Student: The target is the arsenate reductase ArsC from Pseudomonadota: MSDRVFNVLFLCKGNSARSIIAEAYLRSRNNSRLRAFSAGSTPLGYVQPLALDVLREAGVSTEGLRSKSWNEFSGPNAPVMDLVINLCEETRGEDCPSWPGRPATAYWAIPDPAAIKGTEIQKRVAYAHALTYLKRRADFLEHFSPEQLANLARHKYTGPSLDDDQGATA

The starting minibinder is: MSEEEREELEELLQLFESFQQLFFKAADSKEKRKKLEEKHKEFKKIYEESMKTDEDVDEFMDSAKEFAAESFDIIQ

Predicted complex (target, then binder):
Amino acid sequence: MSDRVFNVLFLCKGNSARSIIAEAYLRSRNNSRLRAFSAGSTPLGYVQPLALDVLREAGVSTEGLRSKSWNEFSGPNAPVMDLVINLCEETRGEDCPSWPGRPATAYWAIPDPAAIKGTEIQKRVAYAHALTYLKRRADFLEHFSPEQLANLARHKYTGPSLDDDQGATA
Amino acid sequence: MSEEEREELEELLQLFESFQQLFFKAADSKEKRKKLEEKHKEFKKIYEESMKTDEDVDEFMDSAKEFAAESFDIIQ
């Protein structure tokens, strides 16, 4: 309610492809109520050239995109995140920093385009598919008001992927 | 529908289900959680019908948005 800007942090391991594309696309929407960030657990230190290519072909600005550590978002001067979205992590995030503000965490795993082996065309198709999946995820977020998303995020982050009542006893 | 579109429907279902877990955690009563489970079941039926028919992926996305919006209303 009082916080009209909803901060979303997209994570993957290298912060070189999927999380970069998600950050760039959501930023390109110019939604004054949403801000996108990205980071990696083990940043490669560069952005994949094909990620930049697919963004440019889609008319999405690549200015300021860089591969960076998720530790940049755990310090006292970091923006407070409302939602942290893991795009490529298979772990439960037990090595994650303690995020300021205790944001909600969601797992929106998508195929890793950088893992594709094959021709240049096959690799470019994989990056185009990743952009398509991330567009739909961003469109989903933009459908809801920042107040709706903030109400959801006020709860403690979700624990393990298992439901406390159902999955824990199996 | 194409094989590509089928994969996209599966991804959209997973997207909705990831939010369903957040909605469930945000629900502060058994009644709200029951309503959320009923919405989830209704949405899964729509997913199964979309997989059987030639429903457009964009129409399924609109359904996912509607069910998520209803879930936001339930947890308020």

All structures and binding outcomes here are computed predictions, not measurements.

Is A69H predicted to be favourable or unfavourable for binding?

Tutor: Favourable, so it enters the working design. Ala69, on the binder's third helix, only grazes the target's Phe144. Histidine rests against Phe144 and His143 and hydrogen-bonds to His143 and Gln148, as the binder shifts. A polar ring plausibly suits this partly aromatic, partly polar patch.

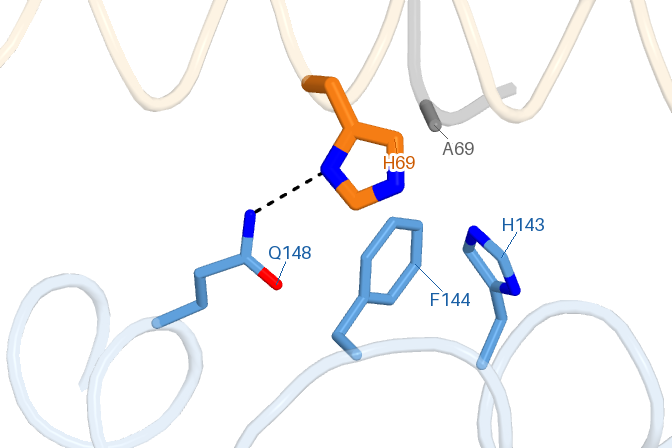
A69H beside the target's His143, Phe144 and Gln148, with the old side chain gray, the new one orange and target residues blue. Dashes in these pictures mark polar contacts in a single prediction; the text follows the consensus of the predictions, so the two can differ.

Student: What is the predicted consequence of F19M?

Tutor: Reduced binding. Phe19, on the first helix, nestles among the target's Phe140, Leu141, Phe144 and Leu152. Methionine keeps only Phe140, suggesting that a flexible chain fills this hydrophobic hollow less well than a broad ring.

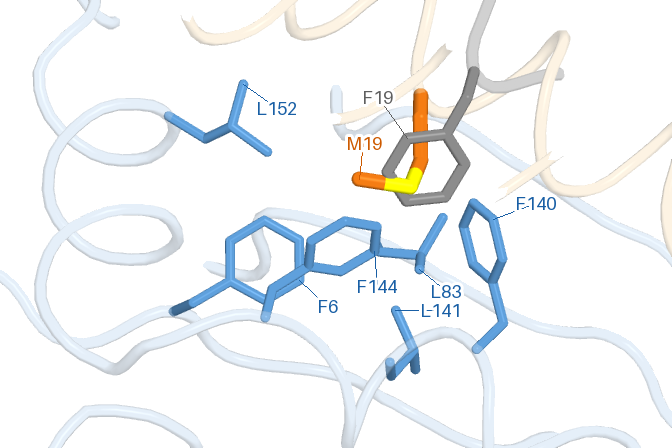
F19M with the target's Phe140, Leu141, Phe144 and Leu152.

Student: How does E11D affect modelled binding strength?

Tutor: It is essentially unaffected, so Glu11 stays. The shorter aspartate on the first helix keeps the salt bridge to the target's Arg137 but loses hydrogen bonds to Tyr133 and the Ala109 backbone, and the binder moves. Those bonds appear dispensable.

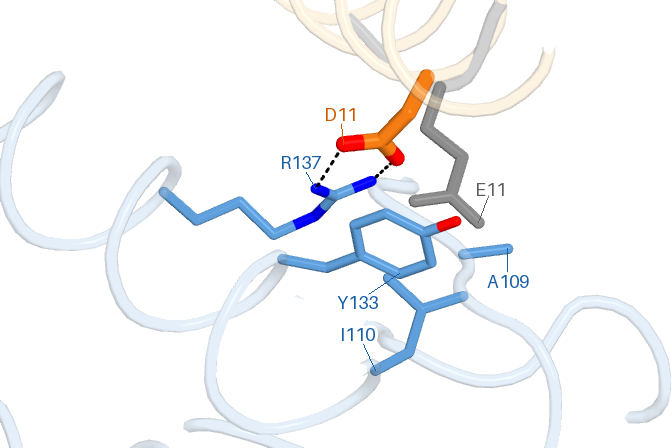
E11D near the target's Ala109, Tyr133 and Arg137, with the old binder overlaid on the new pose.

Student: Are S18I and A64W together expected to make the binder stickier?

Tutor: No, far less sticky. Previously, Ser18 on the first helix hydrogen-bonds to the target's Thr105 backbone, and Ala64 on the third meets Phe140. The variant cannot be placed reliably, so its contacts are unknown. Crowding is possible, but neither edit can be singled out.

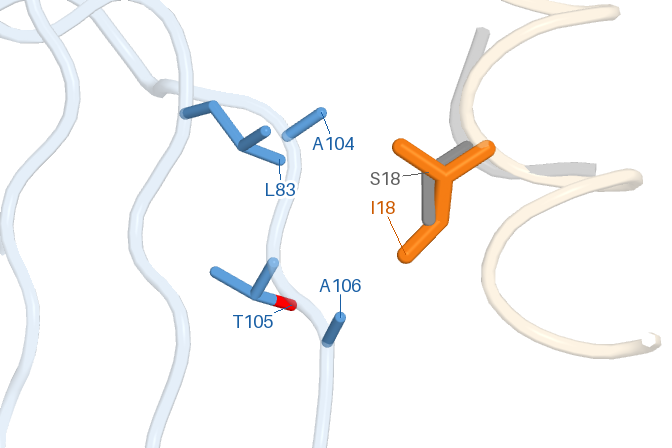
S18I with the target's Leu83, Ala104, Thr105 and Ala106.

Student: Is A64I alone predicted to bind more tightly than the working design?

Tutor: No, binding comes out weaker. Isoleucine meets the target's Phe140 just as alanine does, while the binder's Phe19 loses Leu141. Extra bulk may disturb neighbouring packing, which would also fit the tryptophan variant.

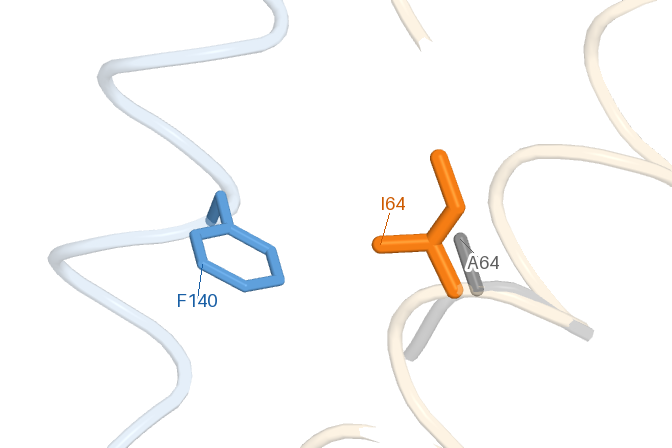
A64I beside the target's Phe140, with the old binder overlaid on the new pose.

Student: Does F72G bring a gain in predicted affinity?

Tutor: No, it is about unchanged, and Phe72 stays. This third-helix ring lies against the target's Phe144, Gln148 and Leu152, whereas glycine only brushes Gln148. The binder resettles, with its Ser18 hydrogen-bonding to the target's Trp108 and its Gln21 to the Leu162 backbone, which may compensate.

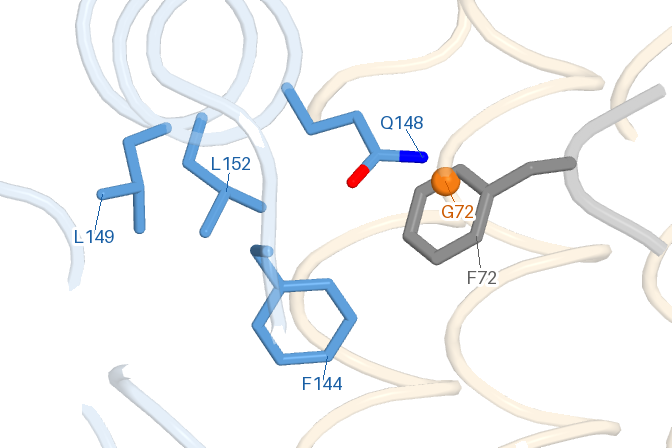
F72G with the target's Phe144, Gln148, Leu149 and Leu152.

Student: Does the prediction count F72I as favourable?

Tutor: No, strongly unfavourable. Isoleucine touches the same target residues as phenylalanine. The binder's His69 loses its hydrogen bond to the target's His143, but that also happens with glycine, so the contacts don't explain this drop.

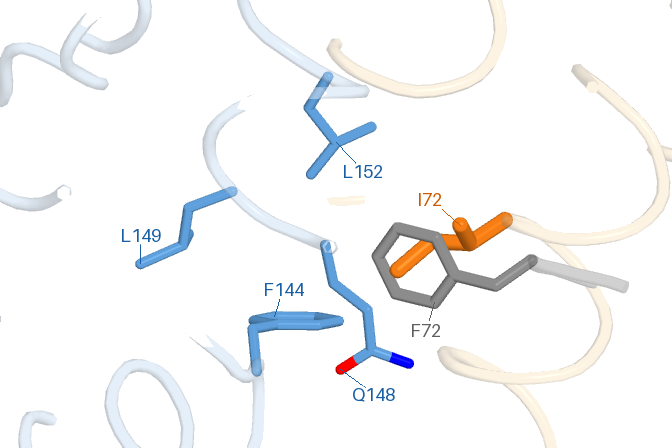
F72I with the target's Phe144, Gln148, Leu149 and Leu152.

Student: What do K65V and Q76A together mean for modelled binding?

Tutor: Enhanced binding, and both are carried forward. On the third helix, Val65 gives up lysine's salt bridge to the target's Asp139 but still meets Phe140 and His143. Terminal residue 76 makes only glancing contact either way. The binder shifts, bringing its Phe24 against the target's Tyr157. Valine may suit the aromatic surface, though the credit cannot be divided.

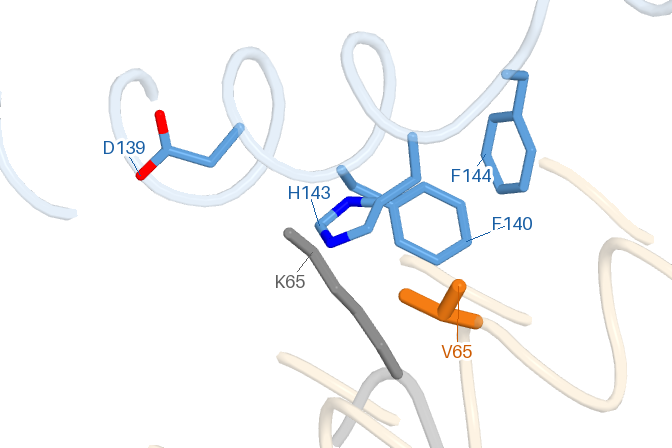
K65V with the target's Asp139, Phe140, His143 and Phe144.

Student: What is the computed impact of E8D with F72L?

Tutor: Binding strength decreases. Asp8, on the first helix, preserves glutamate's salt bridge to the target's Arg136. Leu72 keeps Phe144 and Gln148 but loses Leu149 and Leu152, and the shifted binder gives up contacts with Tyr157. Lost hydrophobic contact may matter, but neither edit is isolated.

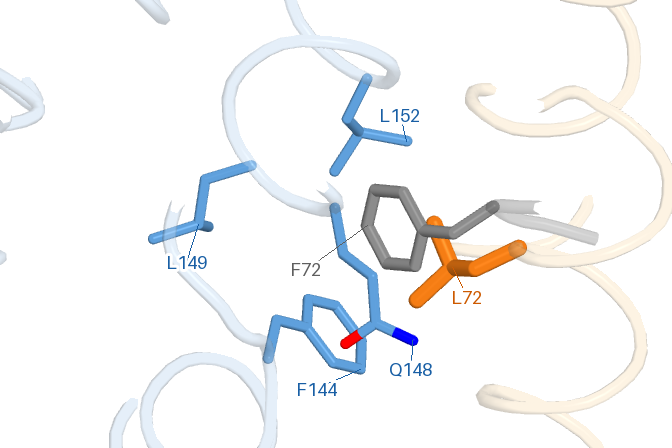
F72L with the target's Phe144, Gln148, Leu149 and Leu152.

Student: Should E11R with L15A make it stickier, by prediction?

Tutor: Yes, stickier, and both join the working design. Glu11 by now hardly reaches the target's Arg137. Arginine lies along Pro111 and Tyr133 and hydrogen-bonds to Tyr133, despite the like charge of Arg137 nearby. One turn along, Ala15 loses leucine's contacts with Arg137 and Phe140 but keeps Trp108, adding a backbone hydrogen bond to it. The binder's Glu8 also gains a salt bridge to Arg137. Perhaps the pair lets the first helix sit more snugly.

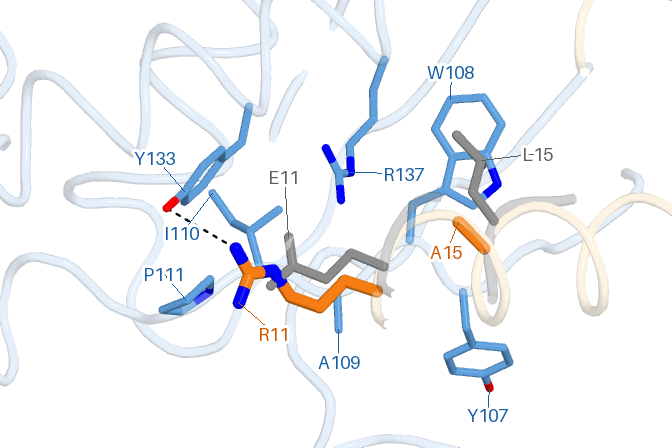
E11R and L15A near the target's Trp108, Pro111, Tyr133 and Arg137, with the old binder overlaid on the new pose.

Student: Is the S18E variant modelled as binding more tightly?

Tutor: No, about the same, so serine stays. Both side chains touch the target's Tyr107 and hydrogen-bond to its backbone. Glutamate adds a salt bridge to Arg92, perhaps offset by lost contacts with Thr105, Leu152 and His155.

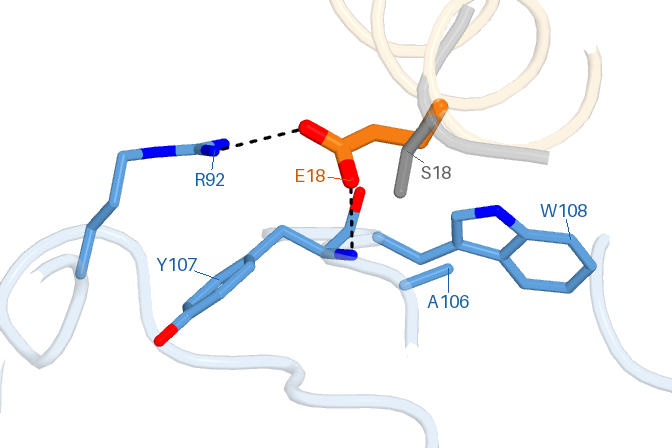
S18E with the target's Arg92, Tyr107 and Trp108.

Student: Does S18E combined with F23A raise predicted affinity?

Tutor: No, it reduces it sharply. Glu18 still pairs with the target's Arg92, though without the Tyr107 hydrogen bond. Phe23, on the first helix, leans on the target's Leu152, which alanine scarcely reaches. Since S18E alone looks neutral, losing this ring is the likely cause.

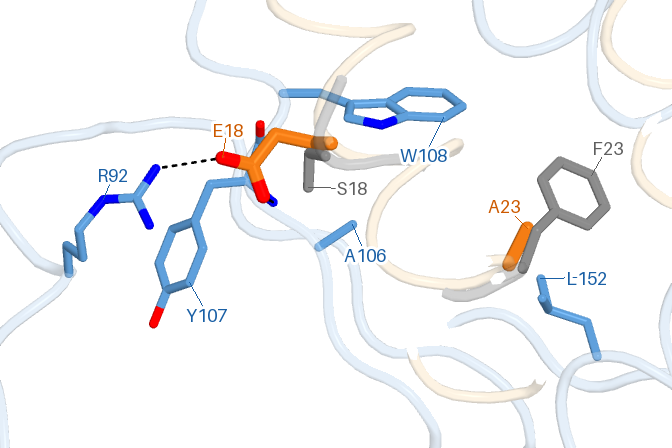
S18E and F23A with the target's Arg92, Tyr107 and Leu152.

Student: Is K25N favourable or unfavourable in the prediction?

Tutor: Neither; it looks neutral and is not kept. Residue 25, late in the first helix, hydrogen-bonds to the target's Tyr157 backbone through its own backbone, which either side chain allows.

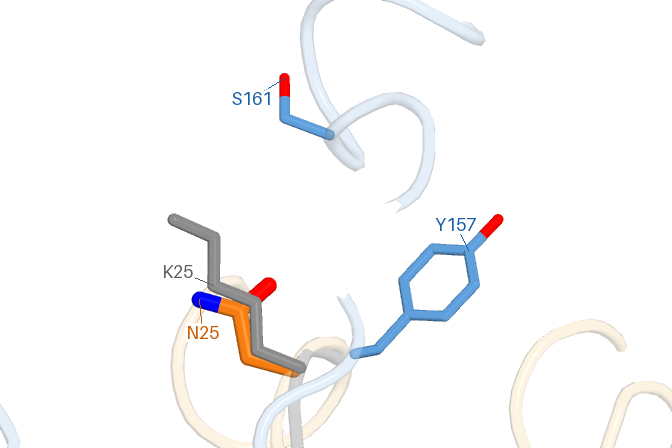
K25N beside the target's Tyr157 and Ser161.

Student: What binding consequence is expected from E8W with R11L?

Tutor: Greatly reduced binding. Trp8 trades glutamate's salt bridges with the target's Arg136 and Arg137 for contacts with His129 and Thr132 and a hydrogen bond to Tyr133. Leu11 still meets Pro111 and Tyr133 but lacks arginine's hydrogen bond to Tyr133. Removing the acid beside those target arginines is plausibly costly, though either edit could be responsible.

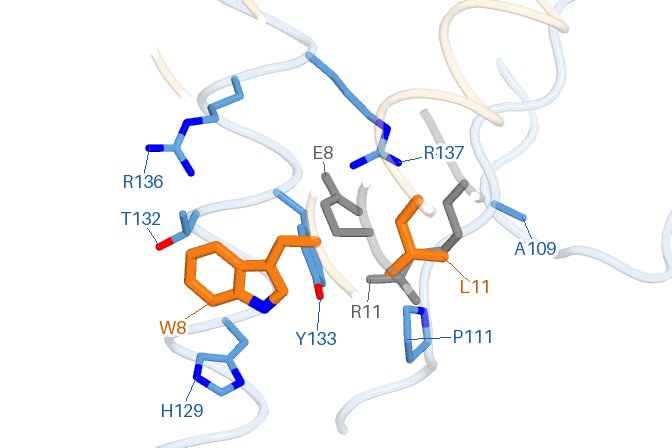
E8W and R11L with the target's Pro111, His129, Tyr133, Arg136 and Arg137.

Student: How does K25N with A68G affect computed binding strength?

Tutor: It is little affected, and neither edit is kept. Asn25 now lacks the backbone bond to the target's Tyr157 and just skims Lys156. On the third helix, Gly68 loses most of alanine's contact with Phe140 and Phe144. These contacts seem expendable.

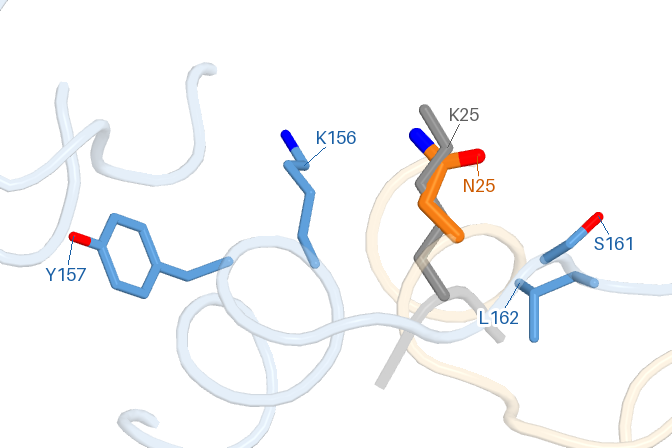
K25N with the target's Lys156, Tyr157, Ser161 and Leu162.

Student: Is S18E with E37I predicted to be stickier?

Tutor: No, about equally sticky, so the working design stands. Glu18 again adds the salt bridge to the target's Arg92. Residue 37, on the second helix, touches the target's Leu162 as either glutamate or isoleucine, so greater hydrophobicity apparently adds little.

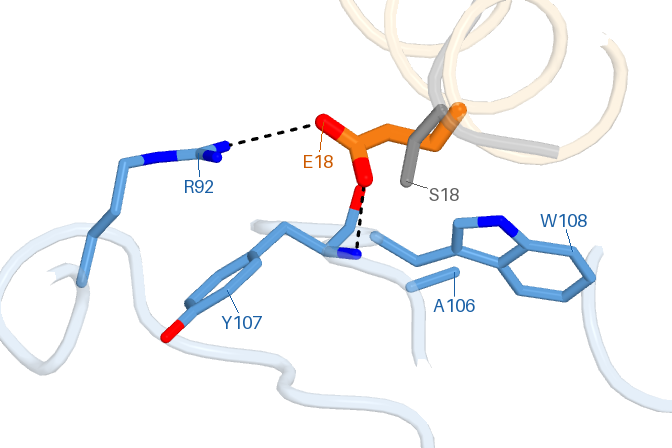
S18E beside the target's Arg92, Ala106, Tyr107 and Trp108.

Student: Is tighter binding expected from A64I with F72H?

Tutor: No, weaker. Ile64 makes fuller contact with the target's Phe140 than alanine. His72 keeps Gln148 and hydrogen-bonds to Asn151, but leaves Phe144, Leu149 and Leu152. A64I alone is unfavourable in an earlier design, so histidine's share is unclear.

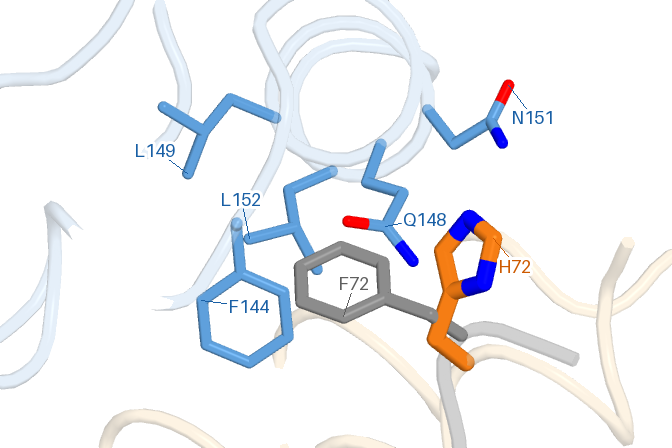
F72H with the target's Phe144, Gln148, Leu149, Asn151 and Leu152.

Student: Does H69Q with I75L improve modelled affinity?

Tutor: No, it is about unchanged, so neither is adopted. Gln69 keeps histidine's contact with the target's Phe144 and adds a hydrogen bond to Gln148. Near the third helix's end, Leu75 loosens isoleucine's contact with Asn151 and loses its backbone bond to Arg154. The effects may cancel or both be small.

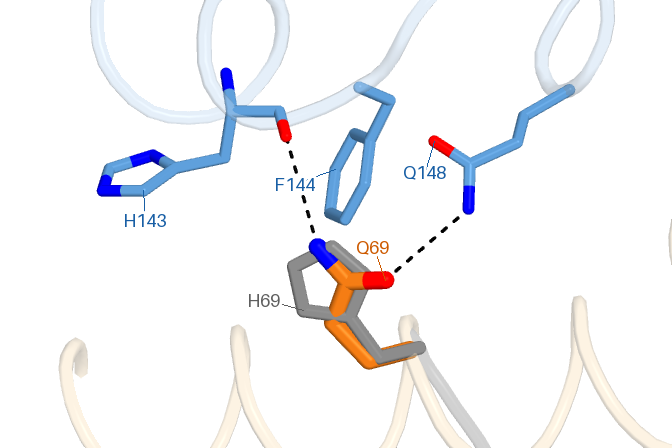
H69Q with the target's His143, Phe144 and Gln148.

Student: Which design comes out best overall?

Tutor: The one carrying E11R, L15A, K65V, A69H and Q76A. Its predicted binding is far better than the start's, with a confidently modelled interface: MSEEEREELERLLQAFESFQQLFFKAADSKEKRKKLEEKHKEFKKIYEESMKTDEDVDEFMDSAVEFAHESFDIIA

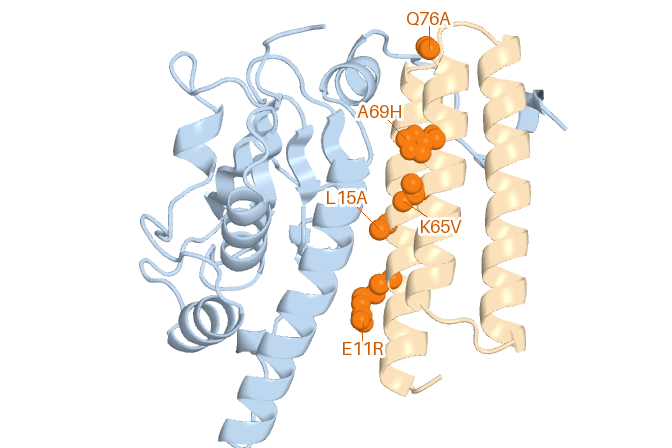
The final complex, with the target pale blue, the binder pale orange and side chains that differ from the start as orange spheres.

Student: What does this target want from a binder?

Tutor: The predictions favour aromatic rings at binder positions 19 and 23, covering the hydrophobic surface formed by the target's Trp108, Phe140 and Leu152. Phenylalanine is also the safest choice at 72, although glycine is tolerated.

Near the target's Arg136 and Arg137, they favour keeping an acid at binder position 8, with arginine at 11 reaching Tyr133 and a small alanine at 15 against Trp108. On the third helix, they favour alanine at 64, valine at 65 (tested only alongside Ala76), and histidine or perhaps glutamine at 69, beside the target's Phe144. Binder positions 25, 37 and 68 look more forgiving, and 18 accepts serine or glutamate.

They argue against losing the rings at 19 or 23, adding bulk at 64, placing isoleucine at 72, and pairing tryptophan at 8 with leucine at 11.